Student: The target is a PadR family transcriptional regulator from Thermosulfidibacter takaii: MYSKRIYIKDRKMSGILNQSYLMTLWILGQLLERPLHGYEILQKVRREPMWANLNPGGLYRILRDMERKGLVISQWSLGGGPPKRVYMVTDFGGRWFVQQRDVLKEHIQFLNGLLKSMEGGE

The starting nanobody, numbered sequentially, is: QVQLQESGGGLVQPGGSLRLSCAASGSISNRNNMGWYRQTPGNQRELVATIRLFGVLKYADSLKGRFTISRENAENTVYLQMNSLKPEDTAIYYCKYVQWFGDFSAVDYWGQGTQVTVSS

Predicted starting complex, target first:
Amino acid sequence: MYSKRIYIKDRKMSGILNQSYLMTLWILGQLLERPLHGYEILQKVRREPMWANLNPGGLYRILRDMERKGLVISQWSLGGGPPKRVYMVTDFGGRWFVQQRDVLKEHIQFLNGLLKSMEGGE
Amino acid sequence: QVQLQESGGGLVQPGGSLRLSCAASGSISNRNNMGWYRQTPGNQRELVATIRLFGVLKYADSLKGRFTISRENAENTVYLQMNSLKPEDTAIYYCKYVQWFGDFSAVDYWGQGTQVTVSS
Repeated sequence: MYSKRIYIKDRKMSGILNQSYLMTLWILGQLLERPLHGYEILQKVRREPMWANLNPGGLYRILRDMERKGLVISQWSLGGGPPKRVYMVTDFGGRWFVQQRDVLKEHIQFLNGLLKSMEGGE
Repeated sequence: QVQLQESGGGLVQPGGSLRLSCAASGSISNRNNMGWYRQTPGNQRELVATIRLFGVLKYADSLKGRFTISRENAENTVYLQMNSLKPEDTAIYYCKYVQWFGDFSAVDYWGQGTQVTVSS
């Protein structure tokens, strides 16, 4: 027997709370500090509890998507050791990041309101 | 090479204010981050505030609201306005400059530090 529930689909919230979107924003924030190798990004992302189990393939798919969208650029670093791919935020990526901050704040306000209604006004 | 000149530190009473400045000179590029860190004896340097690429600000959570970072139009000098100072803010304050290069590398430069002492 199917559970007949009304789907409440908030496209705004669904898009914002997407793990890929959130990780993209988080990575851009790190790259605003300095360029980073892919392995450095993986280590930093894994320090967040919500992404502690992220495998390397998952991260590199996100980085590839970010580059395809023009948010970052990358190149091989041929230093002393195996070649490593270095990522850097683009001008577009930085401007996009700043624009998303206000969008995220709006969704946080919505979620706070929802939480209050579920907890009886705490 | 980049040289950083810090100023504005000193002794101040609790509740007082100080304004730190840091001027960068030398081989300056248009892609850089500038900011402030502080250090107490026996501890690692901790973030206070930075202005990153595209003017993106970052503050240590505990200091937001009391401290404000700003930058001159030429982007070679940053300021840290410190209000409502507490004894816990006593530290050596270091200016940090991160220079970005076209080969996807970055180099950190540190100032000599300026002492801030908050004491009655």

Tutor: Every structure and binding outcome here is computed, not measured.

Student: What do F101Y and G102S do in CDR3, where neither Phe101 nor Gly102 steadily touches the target?

Tutor: Together they are predicted to stabilize the complex, and this design becomes the baseline. Tyr101 only grazes target Met88 and Ser102 makes no lasting contact, so the contacts explain little, and neither mutation can be credited alone.

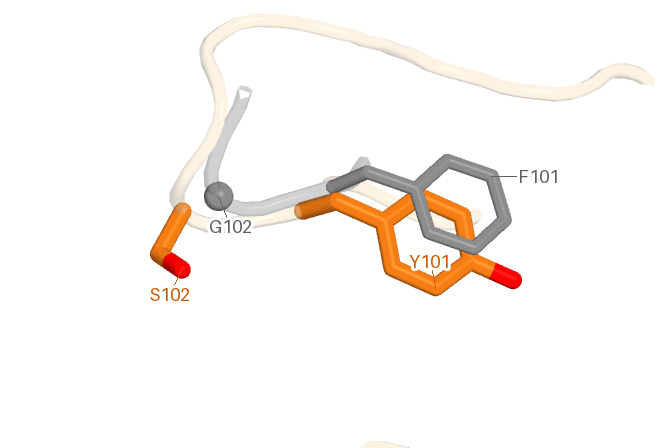
F101Y and G102S, with old side chains gray and new ones orange; target residues, blue in close-ups, are too distant to appear here. Each close-up shows one of several predicted models, with close polar atoms joined by dashes; only those that persist from model to model count as bonds in the text.

Student: Binder Phe104 packs against target Ile73, Ser74, Gln75, Val86, Tyr87 and Met88. What about F104G?

Tutor: The modelled interface deteriorates. Glycine only skims this strand surface, and binder Trp100 loses target Met88. The ring probably supplies important nonpolar packing.

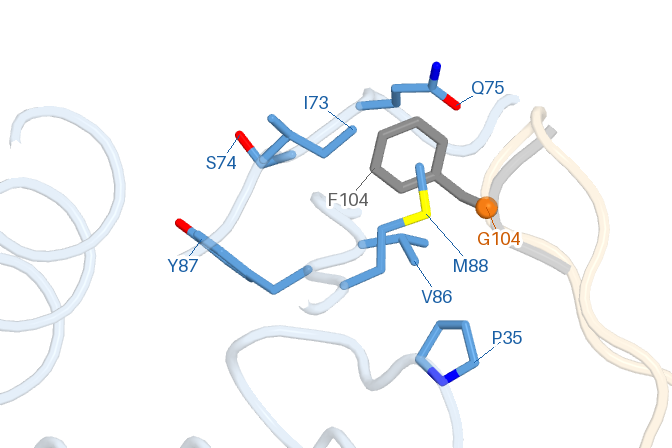
F104G beside target Ile73, Gln75, Val86 and Met88.

Student: And V98R? Val98 of CDR3 just brushes target Glu33 and Arg34.

Tutor: Predicted binding is essentially unchanged, so the baseline stays. Arg98 hydrogen-bonds to the target's Glu33 backbone, but target Arg34 loses its packing with binder Ala106 and its salt bridge with binder Asp108. Gain and loss may cancel.

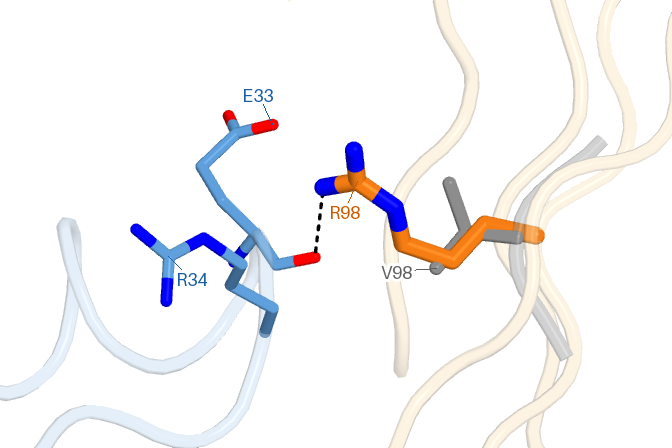
V98R with target Glu33 and Arg34.

Student: In CDR1, Asn33 hydrogen-bonds to the backbone of target Leu32 and Glu33. How does N33D fare?

Tutor: It is expected to be a much weaker binder, with no reliable placement on the target. Aspartate lacks asparagine's hydrogen-bond donor and would put negative charge near target Glu33, either of which could be responsible.

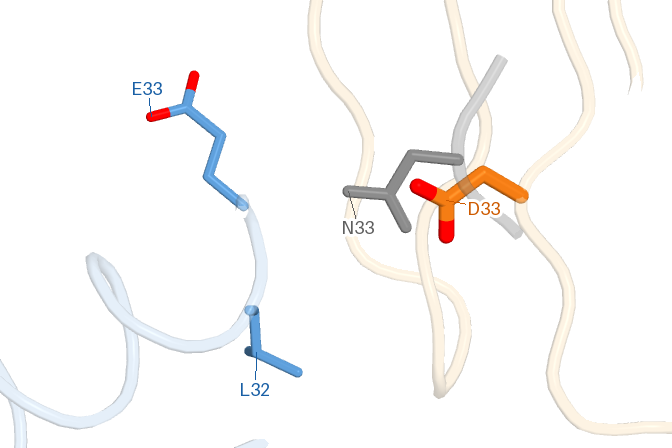
N33D with target Leu32 and Glu33.

Student: What about F54I with A106S? Phe54 in CDR2 rests on target Leu32, Asp91 and Gly94, while binder Ala106 packs against target Arg34 and forms a backbone hydrogen bond with it.

Tutor: The pair is predicted to destabilize the complex severely, leaving no trustworthy pose. Branched isoleucine may fit poorly where a flat ring lay, but serine could share the blame.

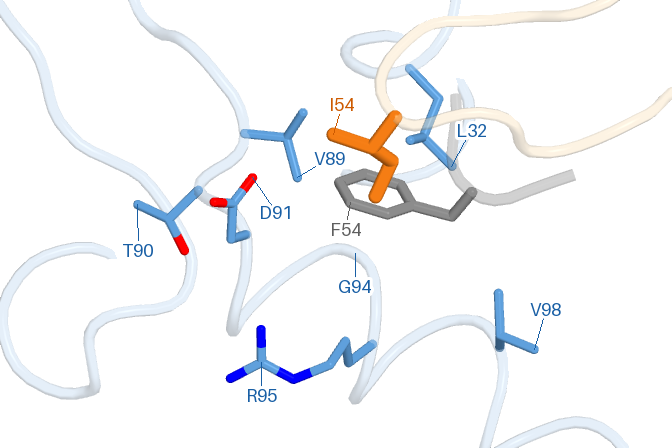
F54I near target Leu32, Asp91 and Gly94.

Student: Binder Ser105 has only a glancing contact with target Pro35. What does S105D do?

Tutor: This design is expected to be a weaker binder. Asp105 makes the same faint contact, so the contacts leave the decline unexplained.

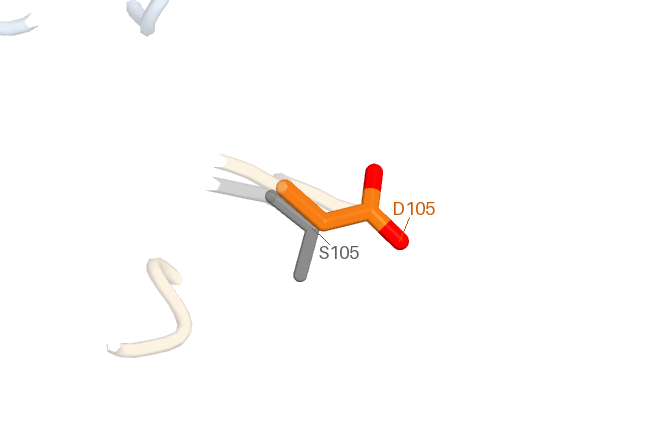
S105D, with no target residue near enough to be drawn.

Student: Suppose F54L and A106P replace the ring on target Leu32, Asp91 and Gly94 and the alanine on target Arg34?

Tutor: The modelled interface deteriorates sharply, and no dependable binding mode emerges. Leucine may not substitute for the ring, or proline, which has no backbone NH, may disturb CDR3. Their effects cannot be separated.

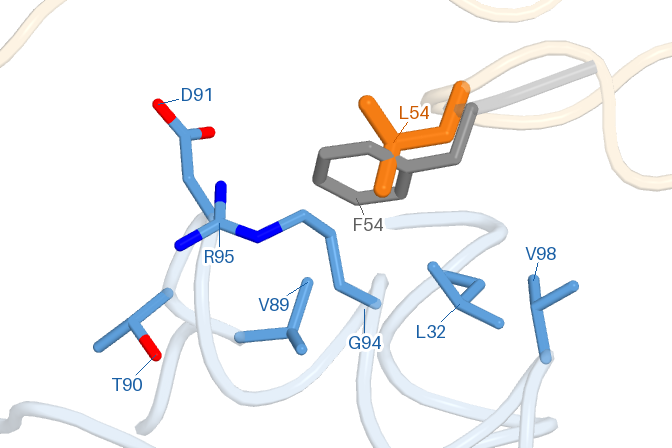
F54L near target Leu32, Asp91 and Gly94.

Student: How about F104W, enlarging the ring that covers the target's strands around Val86 and Met88?

Tutor: That is predicted to destabilize the complex. Trp104 touches the same residues, but binder Asp103 loses its backbone hydrogen bond to target Gln75. The extra bulk may shift the loop without reaching anything new.

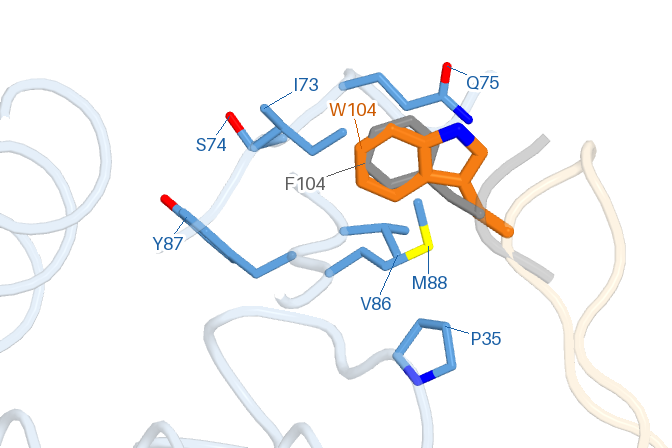
F104W against target Ile73, Gln75, Val86 and Met88.

Student: Binder Phe54 lies against target Asp91 as well as Leu32 and Gly94. What happens with F54R?

Tutor: A far weaker binder is expected. Arg54 forms a salt bridge with Asp91, but leaves Leu32 and approaches the target's positively charged Arg95. Despite some new contacts nearby, binder Arg31 and Lys58 lose their salt bridges to target Asp91 and Glu33, respectively. The new ion pair apparently cannot repay those costs.

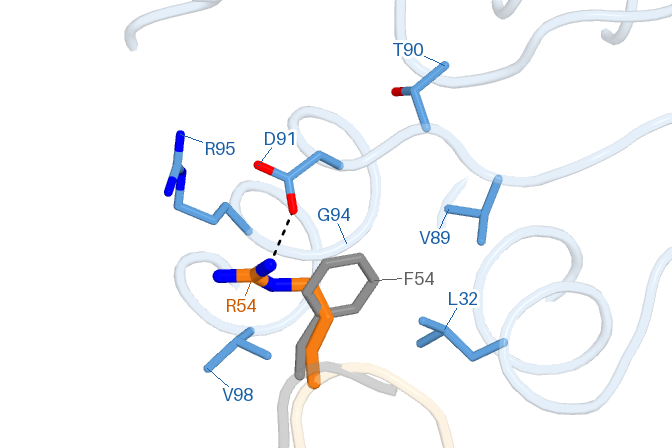
F54R among target Leu32, Asp91, Gly94 and Arg95.

Student: And V56I with F104W? Val56 in CDR2 contacts target Leu32 and Phe97, and binder Phe104 covers the strand patch.

Tutor: The modelled interface holds about level, and the baseline stays. Ile56 additionally reaches target Gly94 and Val98, while binder Asp103 again loses its bond to Gln75. Since F104W alone is unfavorable, isoleucine's extra hydrophobic packing probably compensates.

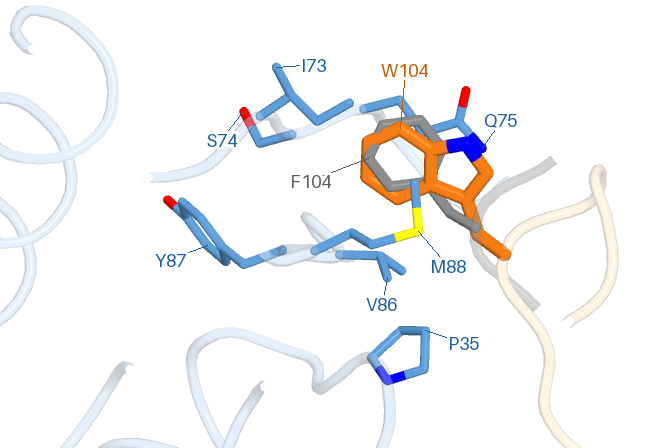
F104W, from the design with V56I, against target Ile73, Gln75, Val86 and Met88.

Student: What if V98R, at the valine grazing target Glu33 and Arg34, accompanies F104Y on the strand patch?

Tutor: Predicted binding is weaker. Arg98 makes the same trade as before. Tyr104 keeps the ring's contacts and adds target Pro35, but binder Arg52 loses its hydrogen bond to the target's Gly29 backbone. V98R alone is neutral, so the added hydroxyl is the likelier cause.

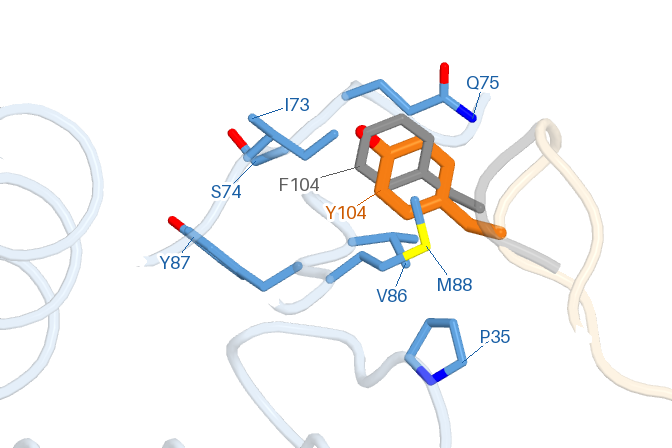
F104Y with target Pro35, Gln75, Val86 and Met88.

Student: What about A106V alone, at the alanine that packs and hydrogen-bonds with target Arg34?

Tutor: The modelled interface improves, making this the baseline. Val106 packs on both Arg34 and Pro35 of the target. That nonpolar contact seems to outweigh losing the backbone bond, binder Asp108's salt bridge to Arg34, and binder Asn33's bond to target Glu33.

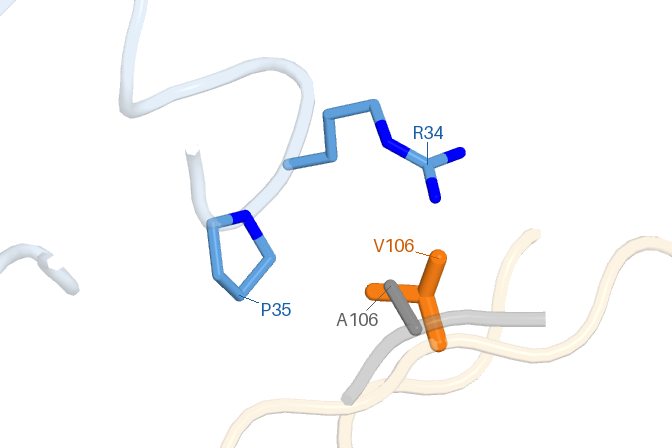
A106V with target Arg34 and Pro35.

Student: With Val106 present, how does F104G fare? Phe104 still covers the target's strands.

Tutor: It is predicted to destabilize the complex greatly. Gly104 scarcely reaches target Pro35, Val86 and Met88. Binder Arg31, Asn33 and Ser102 gain hydrogen bonds, but these apparently cannot replace the ring's packing.

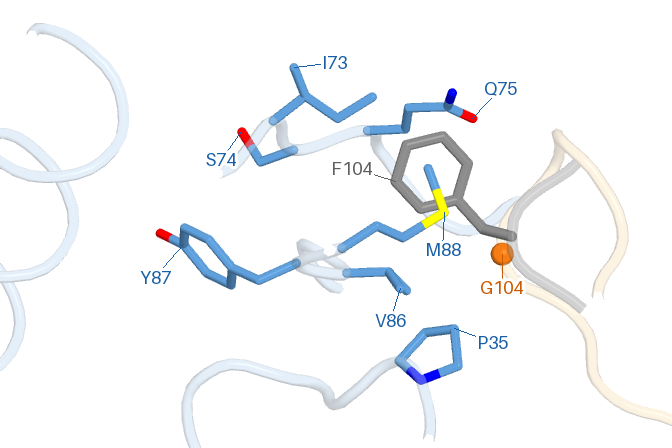
F104G beside target Pro35, Val86 and Met88.

Student: And V98R on this baseline, where binder Val98 has no persistent target contact?

Tutor: Now a stronger binder is expected, and the mutation is kept. Arg98 hydrogen-bonds to the target's Glu33 backbone and binder Arg31 to its Val89 backbone, although Val106 leaves Pro35. Binder Asp108's salt bridge is already gone, so arginine may now bring its benefit without that earlier cost.

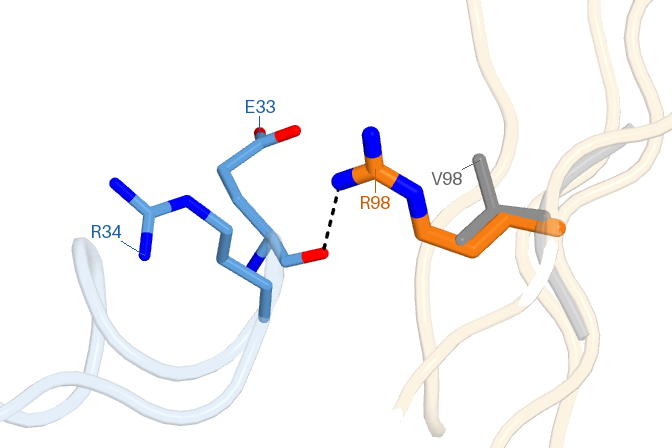
V98R, in the Val106 background, with target Glu33 and Arg34.

Student: What about R52L with W100F? Arg52 in CDR2 packs on target Leu32 and Glu33, forms a salt bridge with Glu33 and bonds to the Gly29 backbone. Trp100 in CDR3 contacts target Leu32 through Pro35, plus Met88.

Tutor: Together they are predicted to stabilize the complex, and both are kept. Leu52 retains only the packing, and Phe100 covers target Glu33, Arg34 and Pro35. Binder Val106 no longer packs on Arg34, but Leu53 now meets target Leu32, Lys58 packs on Glu33, and Asn33 regains its bond to Glu33. Smaller side chains may let their neighbors settle closer, though neither mutation is isolated.

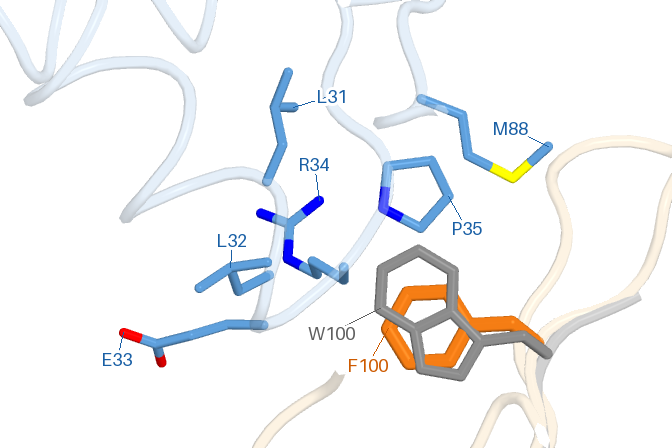
W100F with target Leu32, Glu33, Arg34, Pro35 and Met88.

Student: Which design is best overall?

Tutor: That last one, carrying R52L, V98R, W100F, F101Y, G102S and A106V. It is expected to be a much stronger binder than the start, with a confidently modelled interface: QVQLQESGGGLVQPGGSLRLSCAASGSISNRNNMGWYRQTPGNQRELVATILLFGVLKYADSLKGRFTISRENAENTVYLQMNSLKPEDTAIYYCKYRQFYSDFSVVDYWGQGTQVTVSS

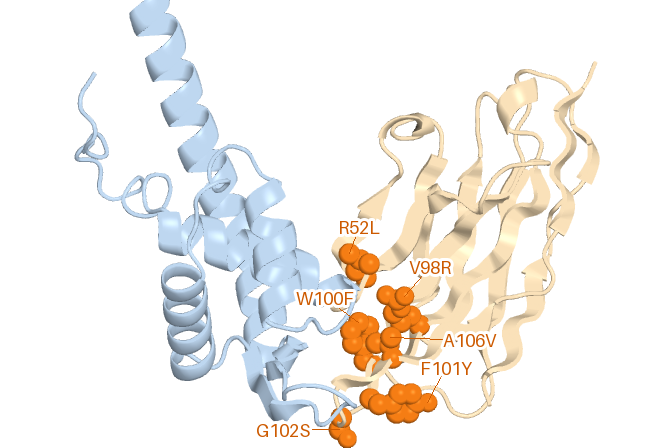
The final complex, with the target pale blue, the binder pale orange and mutated side chains as orange spheres.

Student: So what does this target want from a binder?

Tutor: The predictions favor hydrophobic cover for target Leu32 from binder Leu52, Leu53, Phe54 and Val56, and phenylalanine at 104 on the strands around Val86 and Met88. Binder Phe100 and Val106 suit the Pro35 loop. Target Glu33 is best met by Lys58's positive charge and by hydrogen bonds to its backbone from Asn33 and, with Val106 present, Arg98. Binder Arg31 pairs with target Asp91, and Asp103's backbone with Gln75.

The predictions disfavor aspartate at binder positions 33 and 105, arginine at 54, and glycine, tryptophan or probably tyrosine at 104. Isoleucine and leucine at 54 are suspect too, though they appear only alongside other mutations.